Our target was the archaeal replication protein RepA, or possibly a single domain of it, and our binder was a 112-residue nanobody.

Target sequence: MEGIWLRRLPGVEREIAKITGEEHRVSVLGVVVERDEINNSALIDDGTGRAVAYFSTEQDFNLAREGKVVRVIGKVRKDENVEIDVEIIQDMSKLDIGLYEQVKYVISKIQG

Starting nanobody: EVQLVESGGGLVQAGGSLRLSCVASGIDSGLNAMAWYRQPPGNERDWVATIVLDTLFYADSVKGRFTVSRDNAKNTLYLQMNSLEPEDTATYYCWDVGREIWGQGTLVTVSS

Predicted complex (target, then binder):
Amino acid sequence: MEGIWLRRLPGVEREIAKITGEEHRVSVLGVVVERDEINNSALIDDGTGRAVAYFSTEQDFNLAREGKVVRVIGKVRKDENVEIDVEIIQDMSKLDIGLYEQVKYVISKIQG
Amino acid sequence: EVQLVESGGGLVQAGGSLRLSCVASGIDSGLNAMAWYRQPPGNERDWVATIVLDTLFYADSVKGRFTVSRDNAKNTLYLQMNSLEPEDTATYYCWDVGREIWGQGTLVTVSS
């Protein structure tokens, strides 16, 4: 019997400081500032806050190297800290970060 | 072809300061995402700091002592290092995040 949620919901793009824990999935763009090889996790800092990203595969975890700019998409949990169970990680070094940030800025102004 | 050239390294006593420069040539766009790394003698290369557009990120070991800045008119990235400790002894490299290009490095030696 298949579960009632067989397809993933799109992640909501969020600054870490604005994550409330009511989001189901988030998309966060930030810099990897710390790695925990015991837990296969990385600390992501986006300039507004920090979130812990947990990786289910070693292949995805290996993309989250300290100093790298990454986008992580996954299910969010918030207690005292923001935690993300990563479903997708993207190495943003190959994207035009300036153009991407311009698009995010325009969208944020429209949404107020 | 992009080339990165670091300079400003040298011998300094503990507690002193140095300013490193990284001049980029062959750039057809600005220095939107850049980083500093360092390699202590006999050790692996460690992340120091990253700048993405106007947002700055620092490794915990240098936070409060090191400052990254950028002069886009000169295509130059700077690392201001204050309160230097012998543990800061390393070859310092700049890194273009988007192009994955290293400079040749500049040696910093901090004596006690």
């Amino acid at each position: 019997m298949e579960g009632i949620w067989l397809r993933r919901l799109p992640g909501v793009e969020r600054e870490i400081a604005k994550i409330t824990g009511e989001e189901h999935r988030v998309s966060v763009l930030g810099v990897v500032v710390e790695r925990d090889e015991i837990n296969n996790s990385a600390l992501i800092d986006d300039g507004t806050g920090r979130a812990v990203a947990y990786f289910s595969t070693e292949q995805d975890f290996n993309l989250a190297r300290e100093g790298k700019v990454v986008r992580v998409i996954g299910k969010v949990r918030k207690d005292e800290n923001v935690e993300i169970d990563v479903e997708i990680i993207q190495d943003m070094s190959k994207l035009d970060i300036g153009l991407y940030e311009q698009v995010k800025y325009v969208i944020s102004k429209i949404q107020g | 072809e992009v080339q990165l050239v670091e300079s400003g390294g040298g011998l300094v006593q503990a507690g002193g300061s140095l300013r490193l420069s990284c001049v980029a040539s062959g750039i057809d766009s600005g220095l939107n995402a850049m980083a500093w790394y360092r390699q202590p003698p006999g050790n692996e290369r460690d992340w120091v700091a990253t700048i993405v557009l106007d947002t700055l990120f620092y490794a915990d070991s240098v936070k409060g002592r090191f400052t990254v800045s950028r002069d886009n008119a000169k295509n130059t990235l700077y690392l201001q290092m204050n309160s230097l400790e012998p543990e800061d002894t390393a070859t310092y490299y700049c890194w273009d995040v988007g192009r994955e290009i290293w400079g040749q490095g500049t040696l910093v030696t901090v004596s006690s």

The site ran across strands bearing the target's Val31, Val33, Asp45, Gly67, Lys68 and Val69, and loops bearing Asp46, Gly47, Glu66 and Ser93. Both chains are numbered sequentially, with no antibody scheme. The structures and effects you will see were all computed from models of the interface, and none was measured.

At the start, the binder's Trp47, Thr50 and Phe57 covered the area around the target's Val31 and Val33, while its Tyr37 and Thr50 hydrogen-bonded to target backbone. CDR3 lay against the target's Ser93. Each design was compared with the reference, the best sequence up to that point.

## Design 1: Val97→Asp

We began in CDR3 with Val97→Asp, which was favored by the calculation. Valine had rested against the target's Ser93, whereas aspartate formed a salt bridge with its Lys68. A polar side chain probably suited this charged neighborhood better. This became the reference.

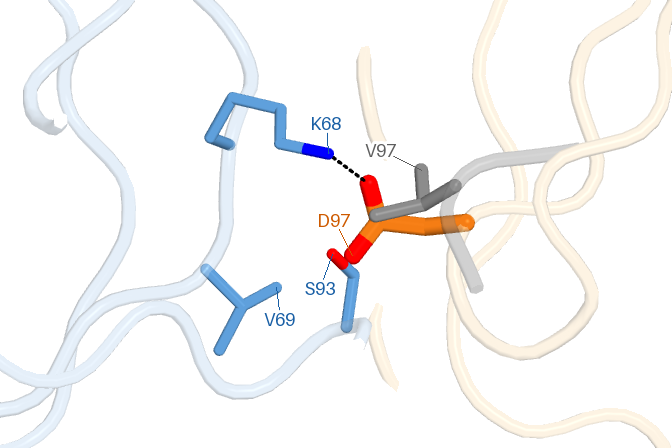
Val97→Asp near the target's Lys68, Val69 and Ser93, with the old side chain gray, the new one orange and target residues blue. Throughout, dashed lines are the polar contacts of just the one model drawn; a bond that most other predictions lack is treated as absent in the text.

## Design 2: Thr55→Asp

In CDR2, Thr55→Asp ranked lower. Threonine had only grazed the target's Gly47; aspartate gained a hydrogen bond to the target's Tyr100 and a salt bridge to its Lys104. But the binder's Phe57 lost touch with Gly47, so the new bonds may have cost some existing fit. We kept threonine.

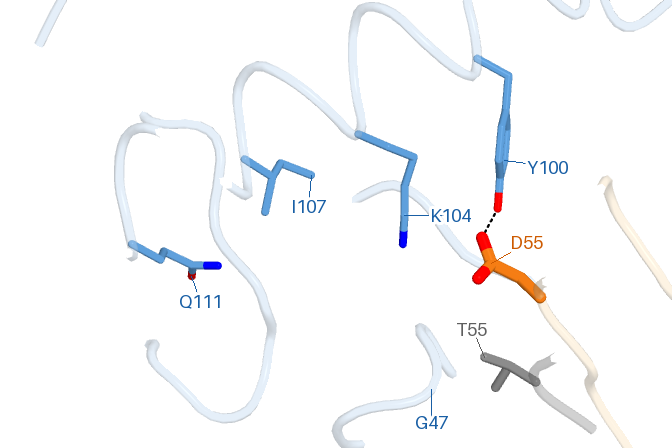
Thr55→Asp with the target's Gly47, Tyr100 and Lys104.

## Design 3: Phe57→Trp

With Phe57→Trp, also in CDR2, predicted binding was much weaker. Phenylalanine had lain across the target's Val31, Asp45, Asp46 and Gly47. Tryptophan reached Val33 and hydrogen-bonded to Asp45 but left Asp46 and Gly47, suggesting that the larger ring could not settle against that loop.

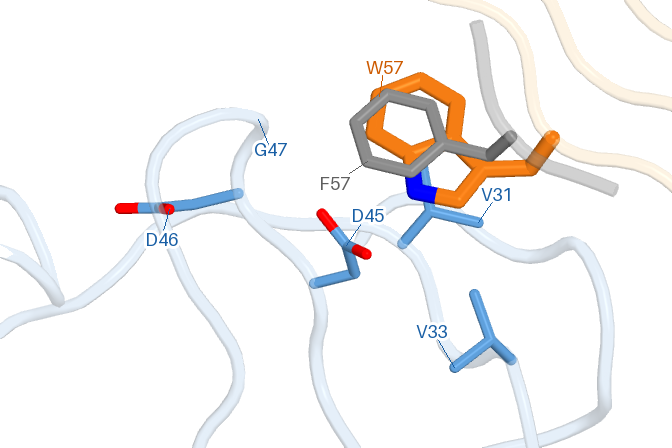
Phe57→Trp with the target's Val31, Val33, Asp45, Asp46 and Gly47.

## Design 4: Phe57→Tyr

Phe57→Tyr was disfavored. The ring still met the target's Val31, Asp45 and Asp46, but no longer Gly47. Even a hydroxyl seemed to disturb the fit, and a new salt bridge from the binder's Glu100 to the target's Lys68 did not compensate. Phenylalanine stayed.

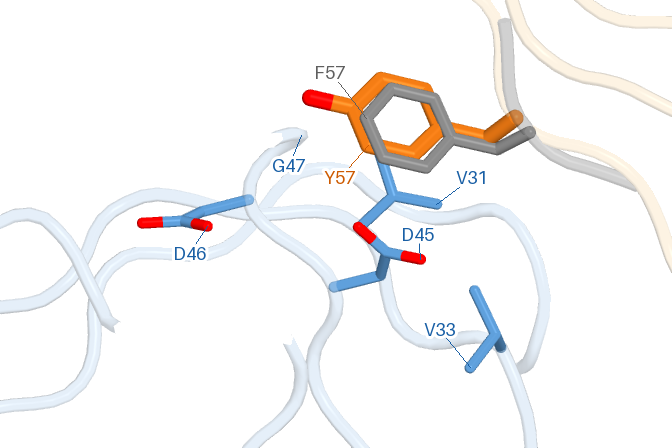
Phe57→Tyr with the target's Val31, Asp45, Asp46 and Gly47.

## Design 5: Asp97→Tyr

Back in CDR3, Asp97→Tyr was predicted to be neutral. Tyrosine traded the salt bridge to the target's Lys68 for contact with Val69 and a hydrogen bond to the Gly67 backbone. Meanwhile the binder's Tyr37 and Thr50 lost their backbone hydrogen bonds. Gains and losses apparently balanced, and we kept aspartate.

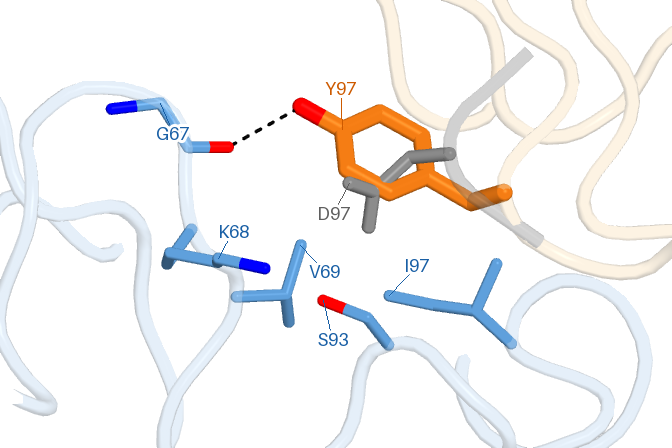
Asp97→Tyr with the target's Gly67, Lys68 and Val69.

## Design 6: Phe57→Asn

Phe57→Asn ranked far lower. No reliable binding arrangement emerged, so we could not read its contacts. Presumably a small amide could not replace the broad, nonpolar face that phenylalanine presented to the target's Val31 and the neighboring loop.

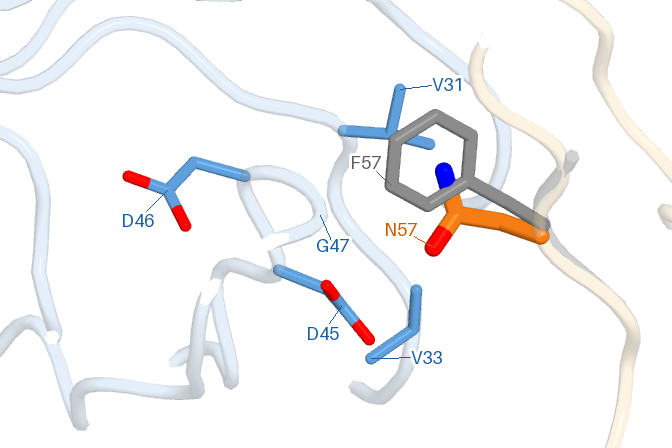
Phe57→Asn, overlaid on the earlier pose, with the target's Val31, Asp45, Asp46 and Gly47.

## Design 7: Glu100→Arg

The CDR3 charge reversal Glu100→Arg left predicted affinity about the same. Glutamate had hydrogen-bonded to the target's Ser93 while sitting near the like-charged Asp91. Arginine removed that repulsion but only brushed Ser93, and the binder's Asp97 lost its salt bridge. These effects may have canceled, and the reference stood.

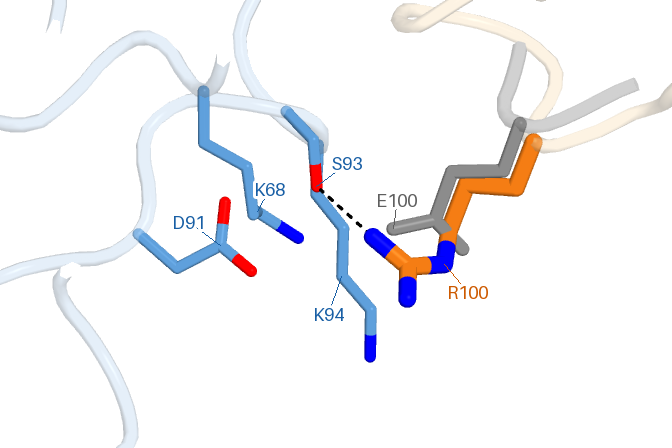
Glu100→Arg with the target's Lys68, Asp91 and Ser93.

## Design 8: Thr50→Pro

Thr50→Pro, in CDR2, was predicted to be strongly deleterious, and the complex could not be modeled with confidence. Threonine had touched the target's Val31 and hydrogen-bonded to its Gly67 backbone. Proline has no hydrogen-bond donor and may also have distorted the binder's own backbone.

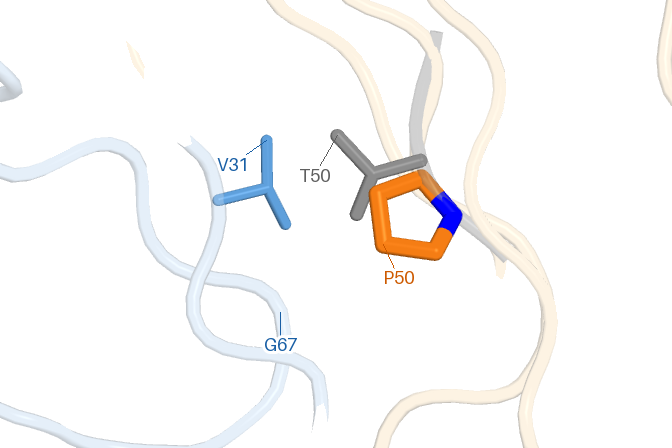
Thr50→Pro, overlaid on the earlier pose, with the target's Val31 and Gly67.

## Design 9: Asn32→Pro

In CDR1, Asn32→Pro ranked higher. Neither residue made lasting contact with the target. Elsewhere, though, the binder's Asp97 gained a hydrogen bond to the target's Val69 backbone, and its Glu100 a salt bridge to Lys68. Proline perhaps stiffened CDR1 in a way that helped position CDR3. This became the reference, with Asp97 carried along.

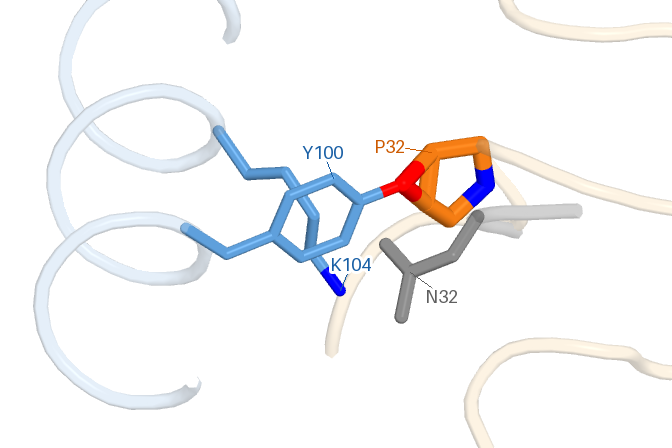
Asn32→Pro with the target's Tyr100 and Lys104.

## Design 10: Pro32→Arg

Predicted affinity was lower with Pro32→Arg. Unlike proline, arginine reached the target, forming a salt bridge with Asp96. Yet the binder's Asp97 lost its hydrogen bond to Val69 and came near the target's acidic Asp91. That fit the idea that proline helped indirectly, and we retained it.

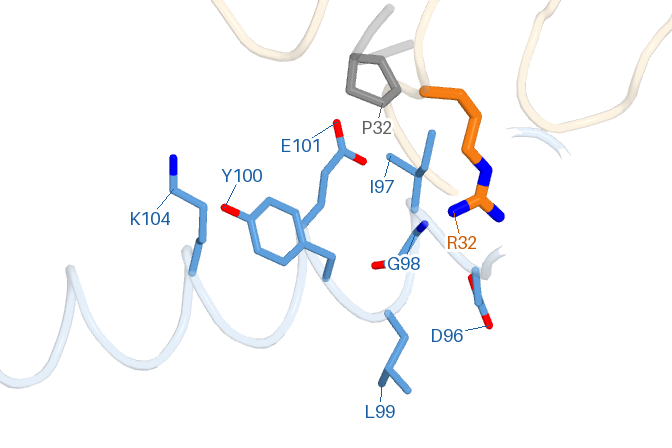
Pro32→Arg with the target's Asp96, Tyr100 and Lys104.

## Design 11: Leu53→Ile

The CDR2 mutation Leu53→Ile was neutral in the calculation. Leucine had touched the target's Gly98 and Glu101 in the starting model, but had no persistent contact in this reference, and neither did isoleucine. With little apparently at stake, leucine remained.

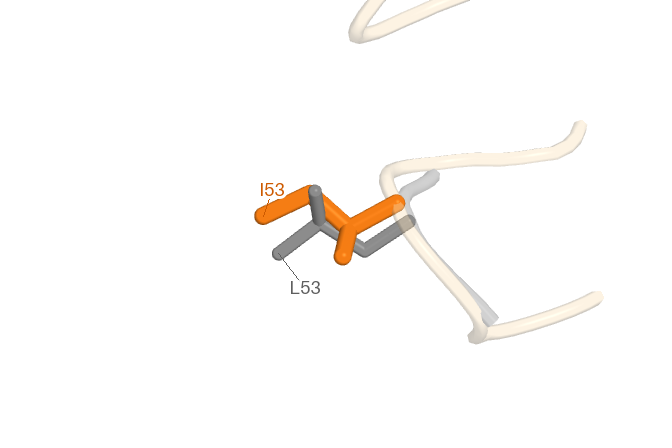
Leu53→Ile, with no target residue near enough to show.

## Design 12: Thr55→Asp

On the reference containing Pro32, Thr55→Asp was strongly disfavored. Aspartate again exchanged a glancing contact with the target's Gly47 for bonds to Tyr100 and Lys104, and this time the binder shifted. Despite some new contacts, its Phe57 left Gly47 and its Asp97 lost the Val69 hydrogen bond. Reaching those outlying partners seemed to pull it from a better position.

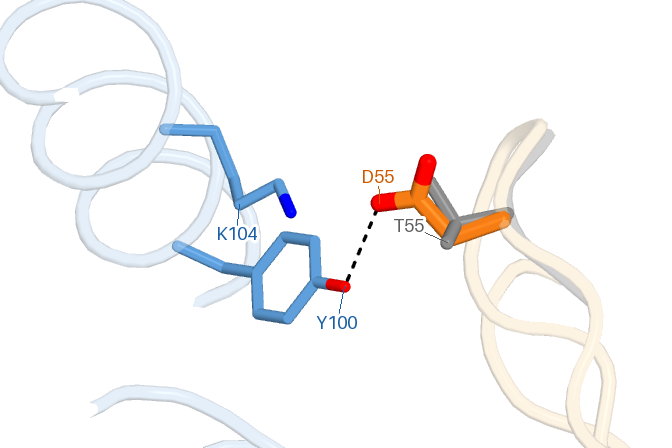
Thr55→Asp, with the old binder overlaid on the new pose, near the target's Tyr100 and Lys104.

## Design 13: Phe57→Ser

For Phe57→Ser, predicted binding was far weaker. As with asparagine, the model found no dependable placement. Serine was probably too small and polar to cover the target's Val31 and the stretch from Asp45 to Gly47.

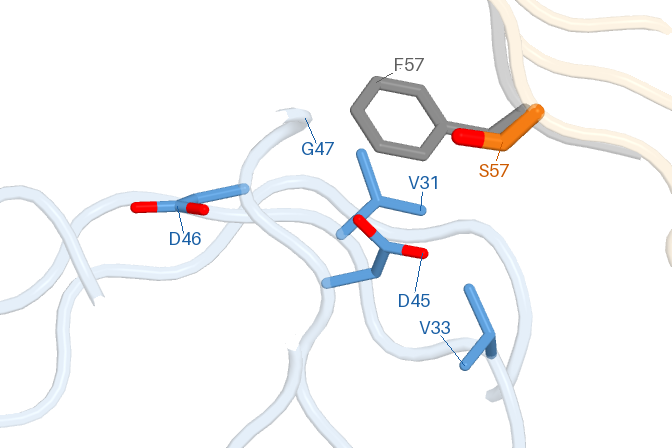
Phe57→Ser, overlaid on the earlier pose, with the target's Val31, Asp45, Asp46 and Gly47.

## Design 14: Asp97→Gln

Asp97→Gln ranked about level with the reference. Glutamine kept the hydrogen bond to the target's Val69 backbone and nestled against Lys68, Val69 and Met92. The salt bridges to Lys68 from binder positions 97 and 100 disappeared, but the binder's Val52 and Trp95 gained contacts. Added packing seemed to make up for lost charge pairing. Aspartate stayed.

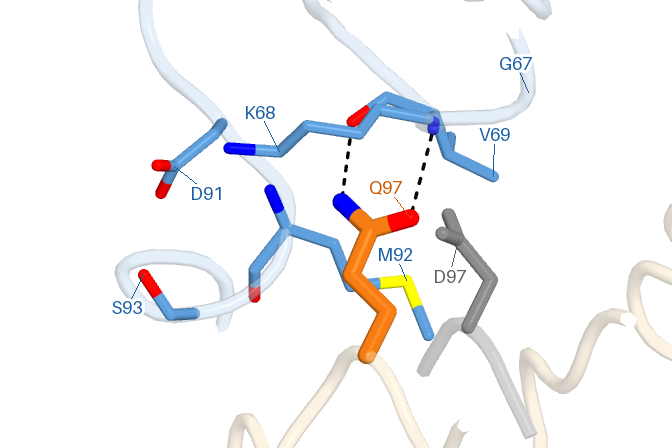
Asp97→Gln with the target's Lys68, Val69 and Met92.

## Design 15: Gly30→Ala

Gly30→Ala, in CDR1, made no clear difference to predicted binding. Neither residue engaged the target consistently, so the added methyl group apparently had little to act on. We kept glycine.

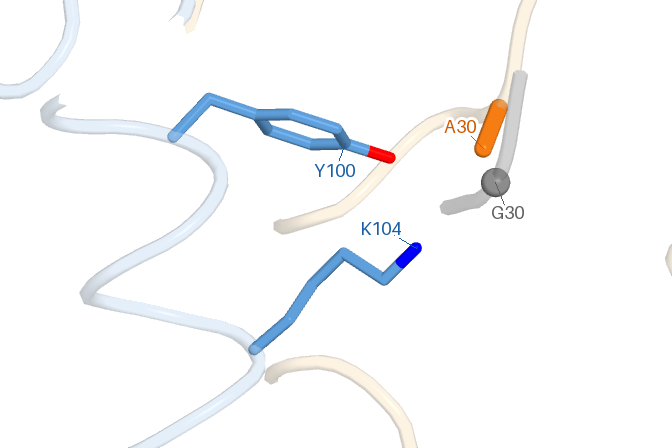
Gly30→Ala with the target's Tyr100 and Lys104.

## Design 16: Asp97→Glu

Asp97→Glu ranked far lower. Glutamate preserved the contact and backbone hydrogen bond with the target's Val69, but neither it nor the binder's Glu100 paired with Lys68. The longer side chain may have left its charge unpaired, without the extra packing glutamine gained, though the contacts did not fully explain so large a drop.

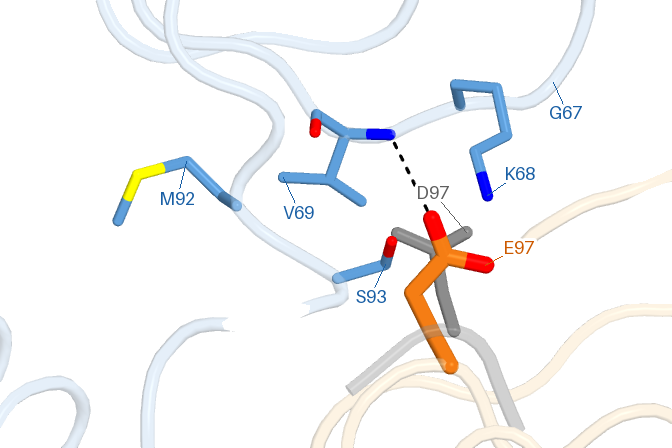
Asp97→Glu with the target's Lys68, Val69 and Met92.

## What this target asked of a binder

The best overall was design 9, carrying Val97→Asp and Asn32→Pro. It ranked far higher than the start, with a confidently predicted interface.

Final nanobody: EVQLVESGGGLVQAGGSLRLSCVASGIDSGLPAMAWYRQPPGNERDWVATIVLDTLFYADSVKGRFTVSRDNAKNTLYLQMNSLEPEDTATYYCWDDGREIWGQGTLVTVSS

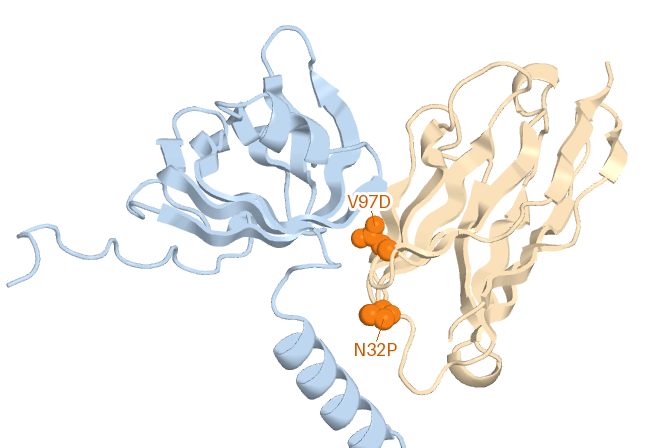
The final complex, with the target pale blue, the binder pale orange, and the side chains of Pro32 and Asp97 as orange spheres.

So what did the predictions favor? They favored phenylalanine at binder position 57, lying over the target's Val31 and Asp45 to Gly47; both larger rings and small polar side chains ranked lower. Beside it, the binder's Trp47 covered Val33, while its Tyr37 and Thr50 bonded to the backbone of Glu66 and Gly67. Of those, only Thr50 was mutated, and only to proline, which was strongly disfavored.

In CDR3, they favored a side chain at 97 that engaged the target's Gly67 to Val69 stretch. Aspartate served, tyrosine and glutamine matched it, and glutamate did not, so fit seemed to matter more than charge alone. Position 100 tolerated either charge, and in CDR1 proline was preferred at 32, apparently for an indirect effect.

Finally, the predictions argued against outlying salt bridges that disturbed the central contacts. The binder's Asp55 and Arg32 each made one, and each ranked lower.